# Mutating a nanobody against a Paenibacillus DUF1871 protein

The target is a DUF1871 family protein from an unclassified Paenibacillus.

Target sequence: MNISYDKVEDVINKWDPINLFPLFPPDEYKKEIDFIANFTKKSNDTKEIANYIYVIFTEHFGETVFDKDRDECLTIANSLLE

Starting nanobody, numbered sequentially along the chain: QVQLQESGGGVVGPGGSLRLACAFSGRTLGIYSVAWFRQTPGEERDFVAAILFAIGRISYGDFVEGRFTITRDNAKNTVNLQMNFLKPEDTADYYCAAAQKLGRGNYDVYWGQGTQVTVSS

This is the structural model for those sequences.
Amino acid sequence: MNISYDKVEDVINKWDPINLFPLFPPDEYKKEIDFIANFTKKSNDTKEIANYIYVIFTEHFGETVFDKDRDECLTIANSLLE
Amino acid sequence: QVQLQESGGGVVGPGGSLRLACAFSGRTLGIYSVAWFRQTPGEERDFVAAILFAIGRISYGDFVEGRFTITRDNAKNTVNLQMNFLKPEDTADYYCAAAQKLGRGNYDVYWGQGTQVTVSS
């Protein structure tokens, strides 16, 4: 299964784990989406994708602001492969 | 619960500067982001700038083109918008808004009443 950029964008934007979209523009997750989409060209393993999502959001937003656990990231990774 | 009051609007000539302030008070614990929007009659609000408090992540609308700067002043409980090189097309009502996290899955947004900026020759 080839995960499209548009699929990653749709899933991440609907997830909005930092709750940016009350106030930030709709492309604010572009950096995170770019990194995730590129990673999914190299892996289709849901556990690897979920870990990558967790790491990217933790690195970009910090553990105080990004408060989702690895199980939620796994749910998001599964949504990408649907 | 949270009160927002904008100030600093006014009339200025092209190329001029204004400094807007968004003062917030009341139950301010949990505010994590503040943004500025602008609106002209008959149009939807345009995004101007936003700041995410915890990590200082800032975003600007494309039309800003480096002319505006958003900053947070913790001592005064304000978020400011420094506007330089103002153009007639910057004429609008400017609104601040604050996002507050009240608990898991429970978020609110508060809006100010707006402050008018008029750029005329």

All structures and binding effects here are computed predictions, not experimental measurements.

## Round 1: K101R

Lys101, in the binder's CDR3, forms a salt bridge with the target's Asp67. How should K101R rank against the starting design, our first template, in predicted binding?

Result: Above it, so K101R is carried forward. Arginine keeps the positive charge, but the salt bridge disappears and the side chain only grazes the target's Ile18, Asn19 and Val65. These contacts do not explain the gain.

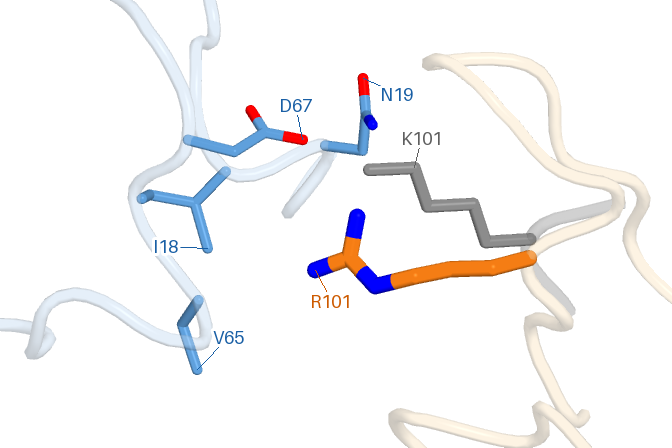
K101R near the target's Ile18, Asn19, Val65 and Asp67, with the old side chain gray, the new one orange and target residues blue. These views use one predicted model apiece and draw its polar contacts as dashes; the discussion ignores those that don't recur across predictions.

## Round 2: S59H

The binder's Ser59, in CDR2, lies against the target's Phe24 and Pro25 and hydrogen-bonds to Glu28. Say we engineer S59H into the template: gain, loss or no real change in predicted binding?

Result: Loss, and the template keeps serine. Histidine preserves those contacts and adds packing against Glu28, while the binder's Arg101 gains a salt bridge to the target's Asp67. The ring may fit this spot less comfortably than a small hydroxyl, though the contacts show no clear cause.

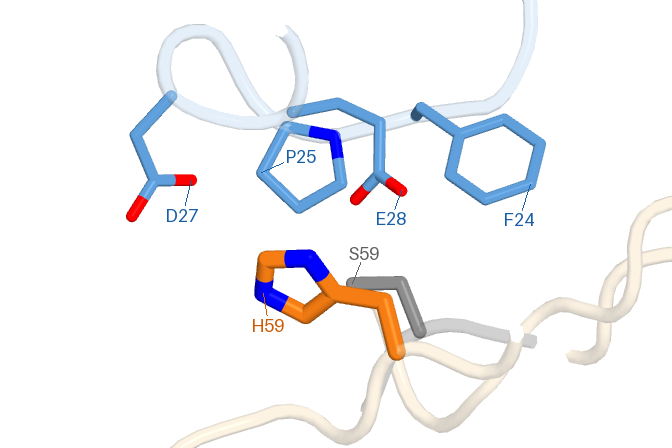
S59H with the target's Phe24, Pro25, Asp27 and Glu28.

## Round 3: S33I and V34A

In the binder's CDR1, Ser33 only brushes the target's Leu23 and Phe24, and Val34 brushes Leu23. Would you expect S33I with V34A to destabilise the complex?

Result: No, the complex is predicted to be stabilised, and both mutations join the template. Ile33 packs against the target's Leu20, Leu23 and Phe24, while Ala34 makes no lasting contact. The binder's Ala97 also comes to rest on Leu23. Better coverage of this hydrophobic loop is a plausible reason, but neither mutation can be credited alone.

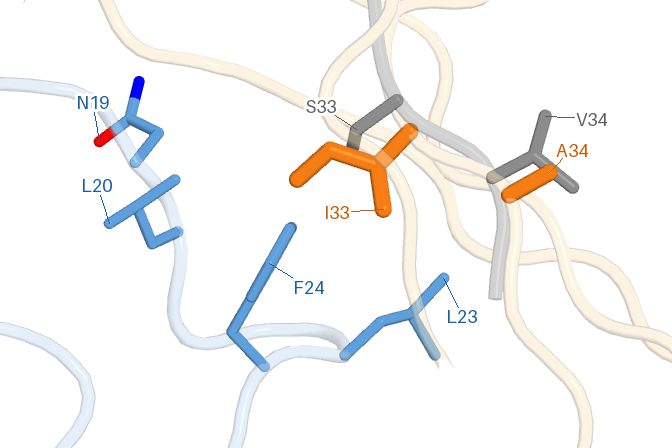
S33I and V34A with the target's Asn19, Leu20, Leu23 and Phe24.

## Round 4: I33V

The binder's Ile33 now rests on the target's Leu20, Leu23 and Phe24. What does I33V do to predicted binding?

Result: Nothing notable, and isoleucine stays. Valine, one carbon smaller, still meets Leu23 and Phe24 but no longer reaches Leu20. That contact appears dispensable.

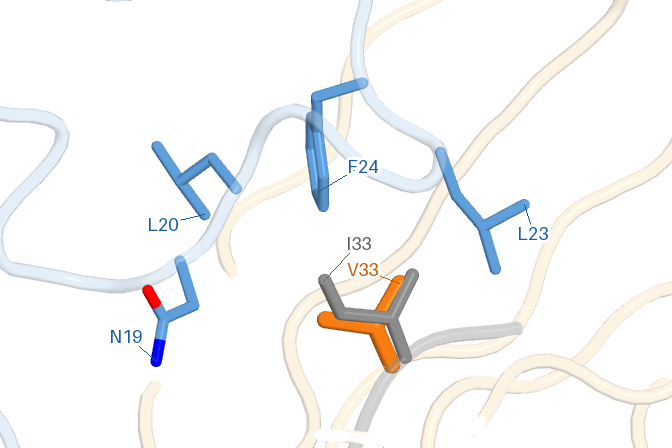
I33V with the target's Asn19, Leu20, Leu23 and Phe24.

## Round 5: A50I and A99V

The binder's Ala50, in CDR2, sits against the target's Phe24, and Ala99, in CDR3, against Pro22. Is A50I with A99V predicted to be beneficial, detrimental or neutral?

Result: Strongly detrimental in the model, so neither is kept. Ile50 still meets Phe24, but Val99 only skims Leu23 and Phe24. The binder shifts on the target, its Tyr32 leaving Asn19 and its Ile33 leaving Leu20. Branched side chains may crowd spaces that suit alanine, though either mutation could be responsible.

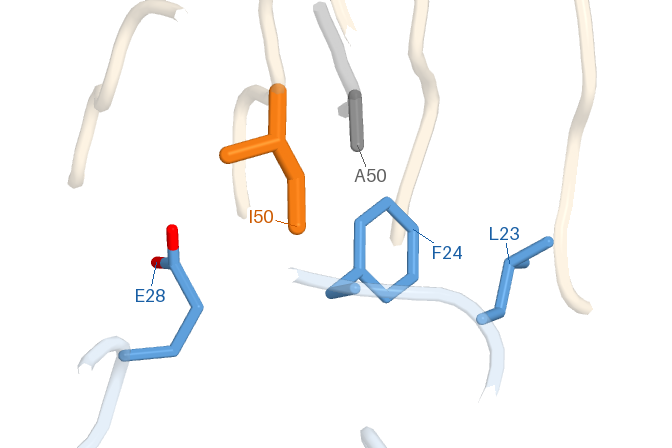
A50I with the target's Leu23, Phe24 and Glu28.

## Round 6: Y32Q

Tyr32, in the binder's CDR1, lies against the target's Asn19 and hydrogen-bonds to its backbone. Is the Y32Q variant predicted to be a weaker or stronger partner?

Result: Apparently neither, and tyrosine stays. Gln32 makes no steady contact with the target. Elsewhere, the binder's Arg101 gains a salt bridge to Asp67 and its Val109 settles on Leu23, while other contacts lapse. Tyr32 seems replaceable, perhaps because these adjustments compensate.

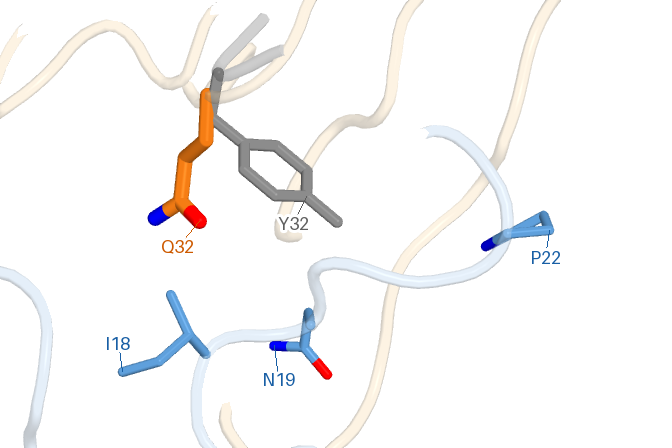
Y32Q with the target's Ile18, Asn19 and Pro22.

## Round 7: A99K

The binder's Ala99 touches the target's Pro22. How should A99K rank against the template in predicted binding?

Result: Above it, and A99K is carried forward. Lys99 hydrogen-bonds to the backbone of the target's Asn19 and Phe21. The binder's Tyr107 also gains a hydrogen bond to Asn19, while its Arg101 and Gly105 lose bonds to the same loop. The gain probably comes from reach: a long, flexible side chain can engage parts of the loop that alanine cannot, here by offering an amino group to backbone carbonyls.

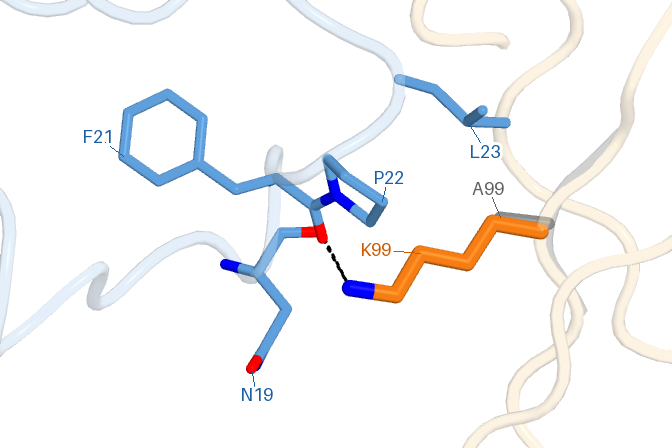
A99K with the target's Asn19, Phe21, Pro22 and Leu23.

## Round 8: I51P and R101S

The binder's Ile51, in CDR2, has only glancing contact with the target's Phe24, as Arg101 does with Asp67. Say we introduce I51P and R101S: gain, loss or no real change in predicted binding?

Result: A large loss, and both are dropped. Pro51 stays at the fringe of Phe24, and the backbone of Ser101 hydrogen-bonds to the target's Asn19. The binder loses Ala97's contact with Leu23 and Tyr107's bond to Asn19. Proline lacks a backbone NH and could distort the strand supporting CDR2, but this pairing does not isolate its effect.

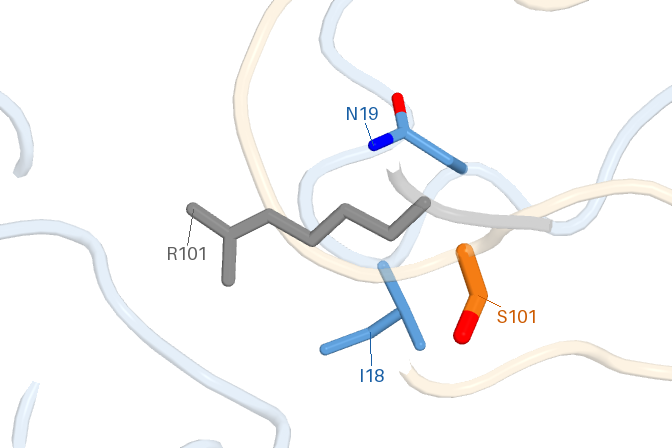
R101S with the target's Ile18 and Asn19, the old binder overlaid on the new pose.

## Round 9: R57Y

Arg57, in the binder's CDR2, forms salt bridges with the target's helical Glu28 and Glu32, bonds to the Glu28 backbone and lies against Phe61. Would you expect R57Y to destabilise the complex?

Result: No, predicted stability stays about the same, and arginine remains. Tyr57 hydrogen-bonds to Glu28 and packs against it, Phe24 and Phe61, while the binder's Leu52 loses touch with Leu20 and Phe61. Aromatic packing may make up for the lost salt bridges, so positive charge appears optional here.

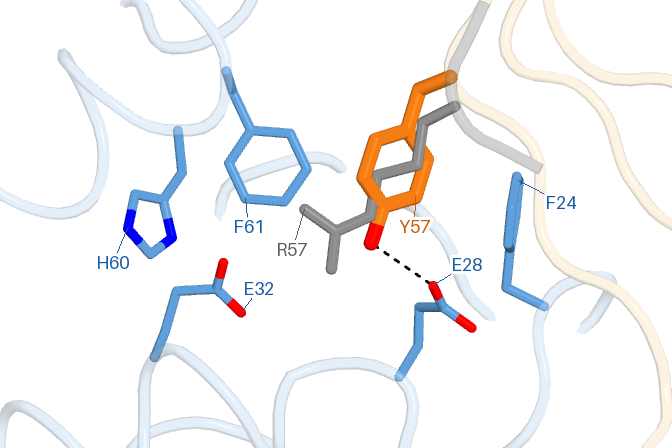
R57Y with the target's Phe24, Glu28, Glu32, His60 and Phe61.

## Round 10: I33S

The binder's Ile33 covers the target's Leu20, Leu23 and Phe24. What does I33S, which restores the starting residue, do to predicted binding?

Result: Little, and the template is unchanged. Ser33 only brushes Leu23 and Phe24, while the binder's Tyr32 and Ile55 pick up contacts with Asn19 and Val65, respectively. With Ala34 and Lys99 present, isoleucine seems unnecessary, which cautions against assigning round 3's gain to it alone.

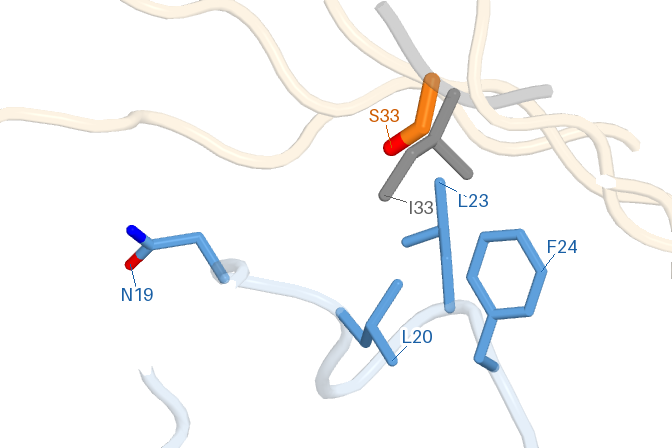
I33S with the target's Asn19, Leu20, Leu23 and Phe24.

## Round 11: R101H

The binder's Arg101 just reaches the target's Asp67. Which label fits the predicted effect of R101H: beneficial, detrimental or neutral?

Result: Neutral, so arginine stays. His101 has no stable contact with the target, and the binder's Leu52 slips off Phe61. Position 101 probably contributes little direct binding in this template. That makes proline the likelier culprit in round 8, although serine at 101 is never tested alone.

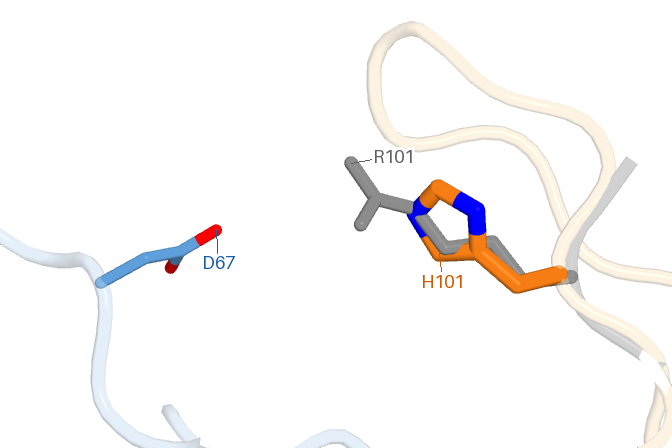
R101H with the target's Asp67.

## Round 12: V109W

Val109, in the binder's CDR3, rests on the target's Leu23. Is the V109W variant predicted to be a weaker or stronger partner?

Result: Much weaker, it appears, and valine is retained. Trp109 loses the Leu23 contact and merely skims Pro22, and the binder's Tyr107 loses its hydrogen bond to Asn19. The indole ring is probably too large to take valine's place beside Leu23, however hydrophobic it is.

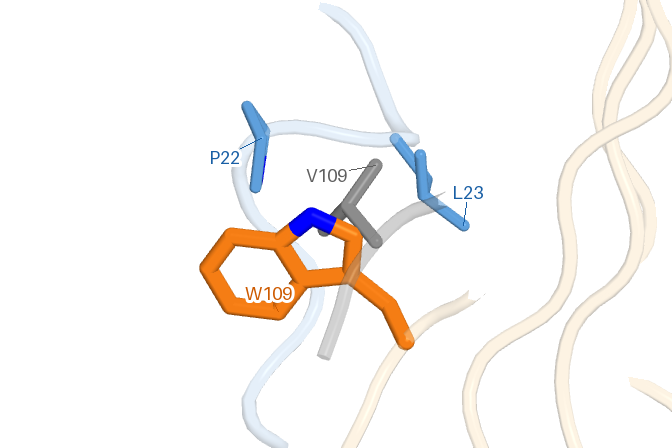
V109W with the target's Pro22 and Leu23.

## Round 13: Y107R

Tyr107, in the binder's CDR3, both packs against and hydrogen-bonds to the target's Asn19. How should Y107R rank against the template in predicted binding?

Result: Level with it, and tyrosine stays. Arg107 makes no consistent contact with the target. The tyrosine's interactions seem to add little, perhaps because water can satisfy Asn19 about as well.

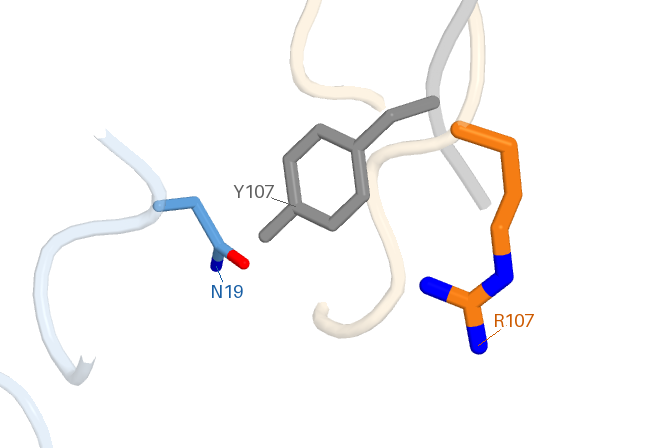
Y107R with the target's Asn19.

## Round 14: I33S and K99L

The binder's Ile33 contacts the target's Leu20, Leu23 and Phe24, and Lys99 bonds to the backbone of Asn19 and Phe21. Say we combine I33S with K99L: gain, loss or no real change in predicted binding?

Result: No real change, and neither is adopted. Ser33 again makes only light contact, while Leu99 packs against Leu23 and the binder's Tyr32 gains packing on Ile18 and Asn19. Since I33S alone is also neutral, leucine appears able to stand in for lysine, trading hydrogen bonds for hydrophobic contact.

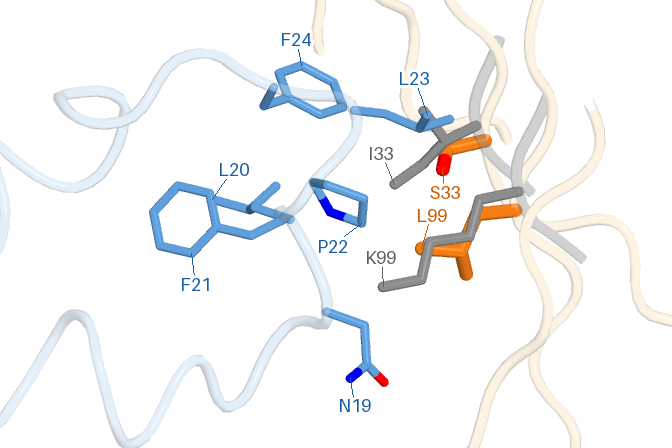
K99L and I33S with the target's loop from Asn19 to Phe24.

## Round 15: I55K

Ile55, in the binder's CDR2, leans on the target's helical Phe61. Would you expect I55K to destabilise the complex?

Result: No, predicted stability is about the same, and isoleucine remains. Lys55 also lies against Phe61, and the binder's Tyr32 and Ala54 gain contact with Val65. Lysine's hydrocarbon stem can probably supply the packing while its charged tip stays in water.

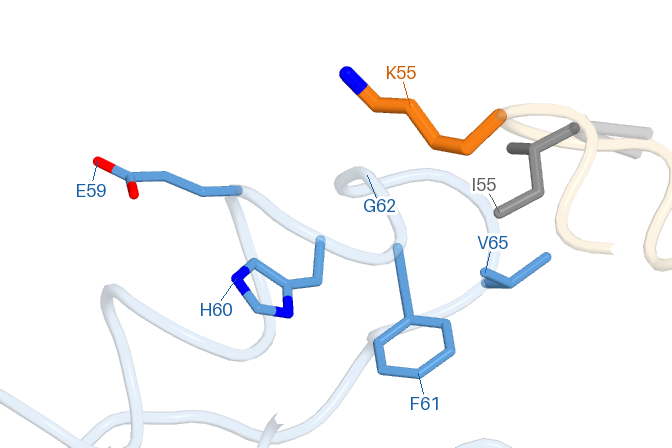
I55K with the target's Glu59, His60, Phe61, Gly62 and Val65.

## Round 16: I33Y and Y107R

The binder's Ile33 sits on the target's Leu20, Leu23 and Phe24, and Tyr107 engages Asn19. What does I33Y with Y107R do to predicted binding?

Result: It weakens predicted binding, so both are dropped. Tyr33 keeps the packing and adds hydrogen bonds to the backbone of Leu20 and Leu23, while Arg107 this time engages Asn19. However, the binder's Ala35 loses Leu23 and its Leu52 loses Phe24. Because Y107R alone is neutral, Tyr33 is the likelier cause, its ring perhaps pushing the target loop away from these residues.

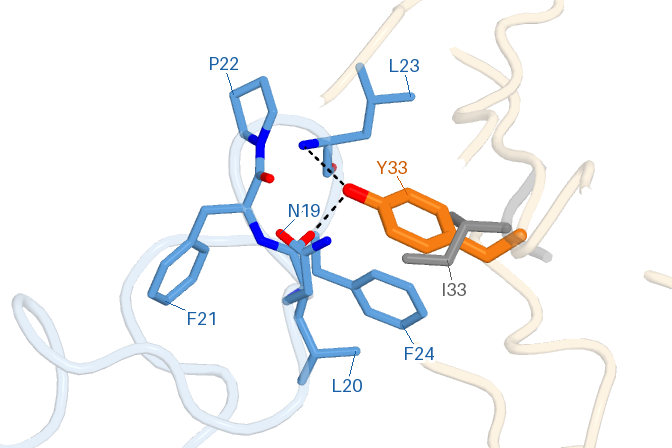
I33Y with the target's loop from Asn19 to Phe24.

## Round 17: A97L

Ala97, at the base of the binder's CDR3, touches the target's Leu23. Is A97L predicted to be beneficial, detrimental or neutral?

Result: Strongly detrimental in the model, and alanine stays. Leu97 still touches Leu23, but the binder's Ile33 loses Leu20 and Leu23, and its Tyr32 moves its backbone-directed hydrogen bond from Asn19 to Ile18. The larger side chain probably takes up room that Leu23 needs, unseating the target loop.

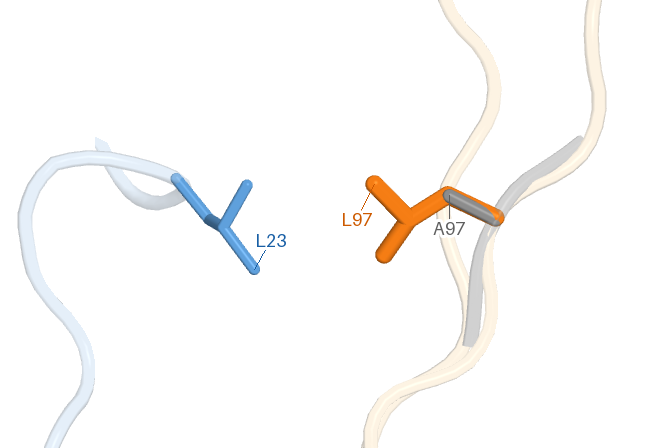
A97L with the target's Leu23, the old binder overlaid on the new pose.

## What this target wants from a binder

The best design carries S33I, V34A, A99K and K101R. It is predicted to bind far better than the starting nanobody, with a confidently modelled interface.

Final sequence: QVQLQESGGGVVGPGGSLRLACAFSGRTLGIYIAAWFRQTPGEERDFVAAILFAIGRISYGDFVEGRFTITRDNAKNTVNLQMNFLKPEDTADYYCAAKQRLGRGNYDVYWGQGTQVTVSS

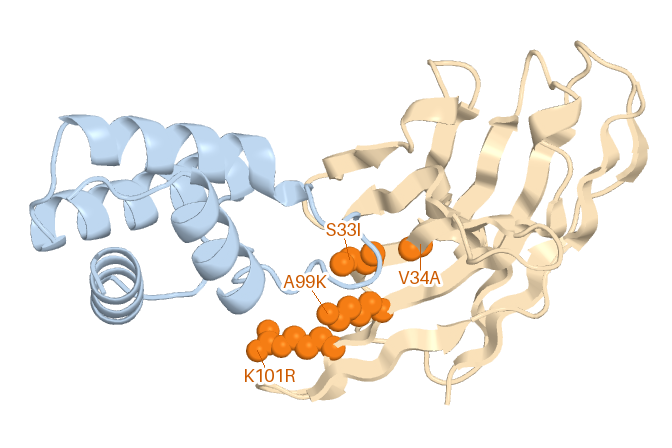
The final complex, with the target pale blue, the binder pale orange and side chains that differ from the start as orange spheres.

The predictions favor a close hydrophobic fit around the target's Leu23 and Phe24. The binder's Ile33, Ala35, Phe37, Ala97, Val109 and Trp111 surround Leu23. Its Ile33, Ala50, Leu52 and Ser59 meet Phe24, with Phe47 against neighboring Pro25. Compact side chains are favored at 97, 109, 59 and probably 50, while 33 accepts isoleucine, valine or serine.

At binder position 99, the predictions favor a side chain that reaches the target loop: lysine bonding to its backbone, or apparently leucine packing against Leu23. The edges are more forgiving. Position 57 can meet the target's Glu28 and Phe61 with arginine or tyrosine, and 55 can meet Phe61 with isoleucine or lysine. Positions 32 and 107 each tolerate losing their contact with Asn19, and 101 accepts histidine in place of arginine.

The models disfavor extra bulk near Leu23, Phe24 and Pro25: leucine at 97, tryptophan at 109, histidine at 59 and probably tyrosine at 33. Proline at 51 and the pairing of Ile50 with Val99 are also best avoided. Here, added contacts are a poorer guide to predicted binding than whether the target loop still has room to sit.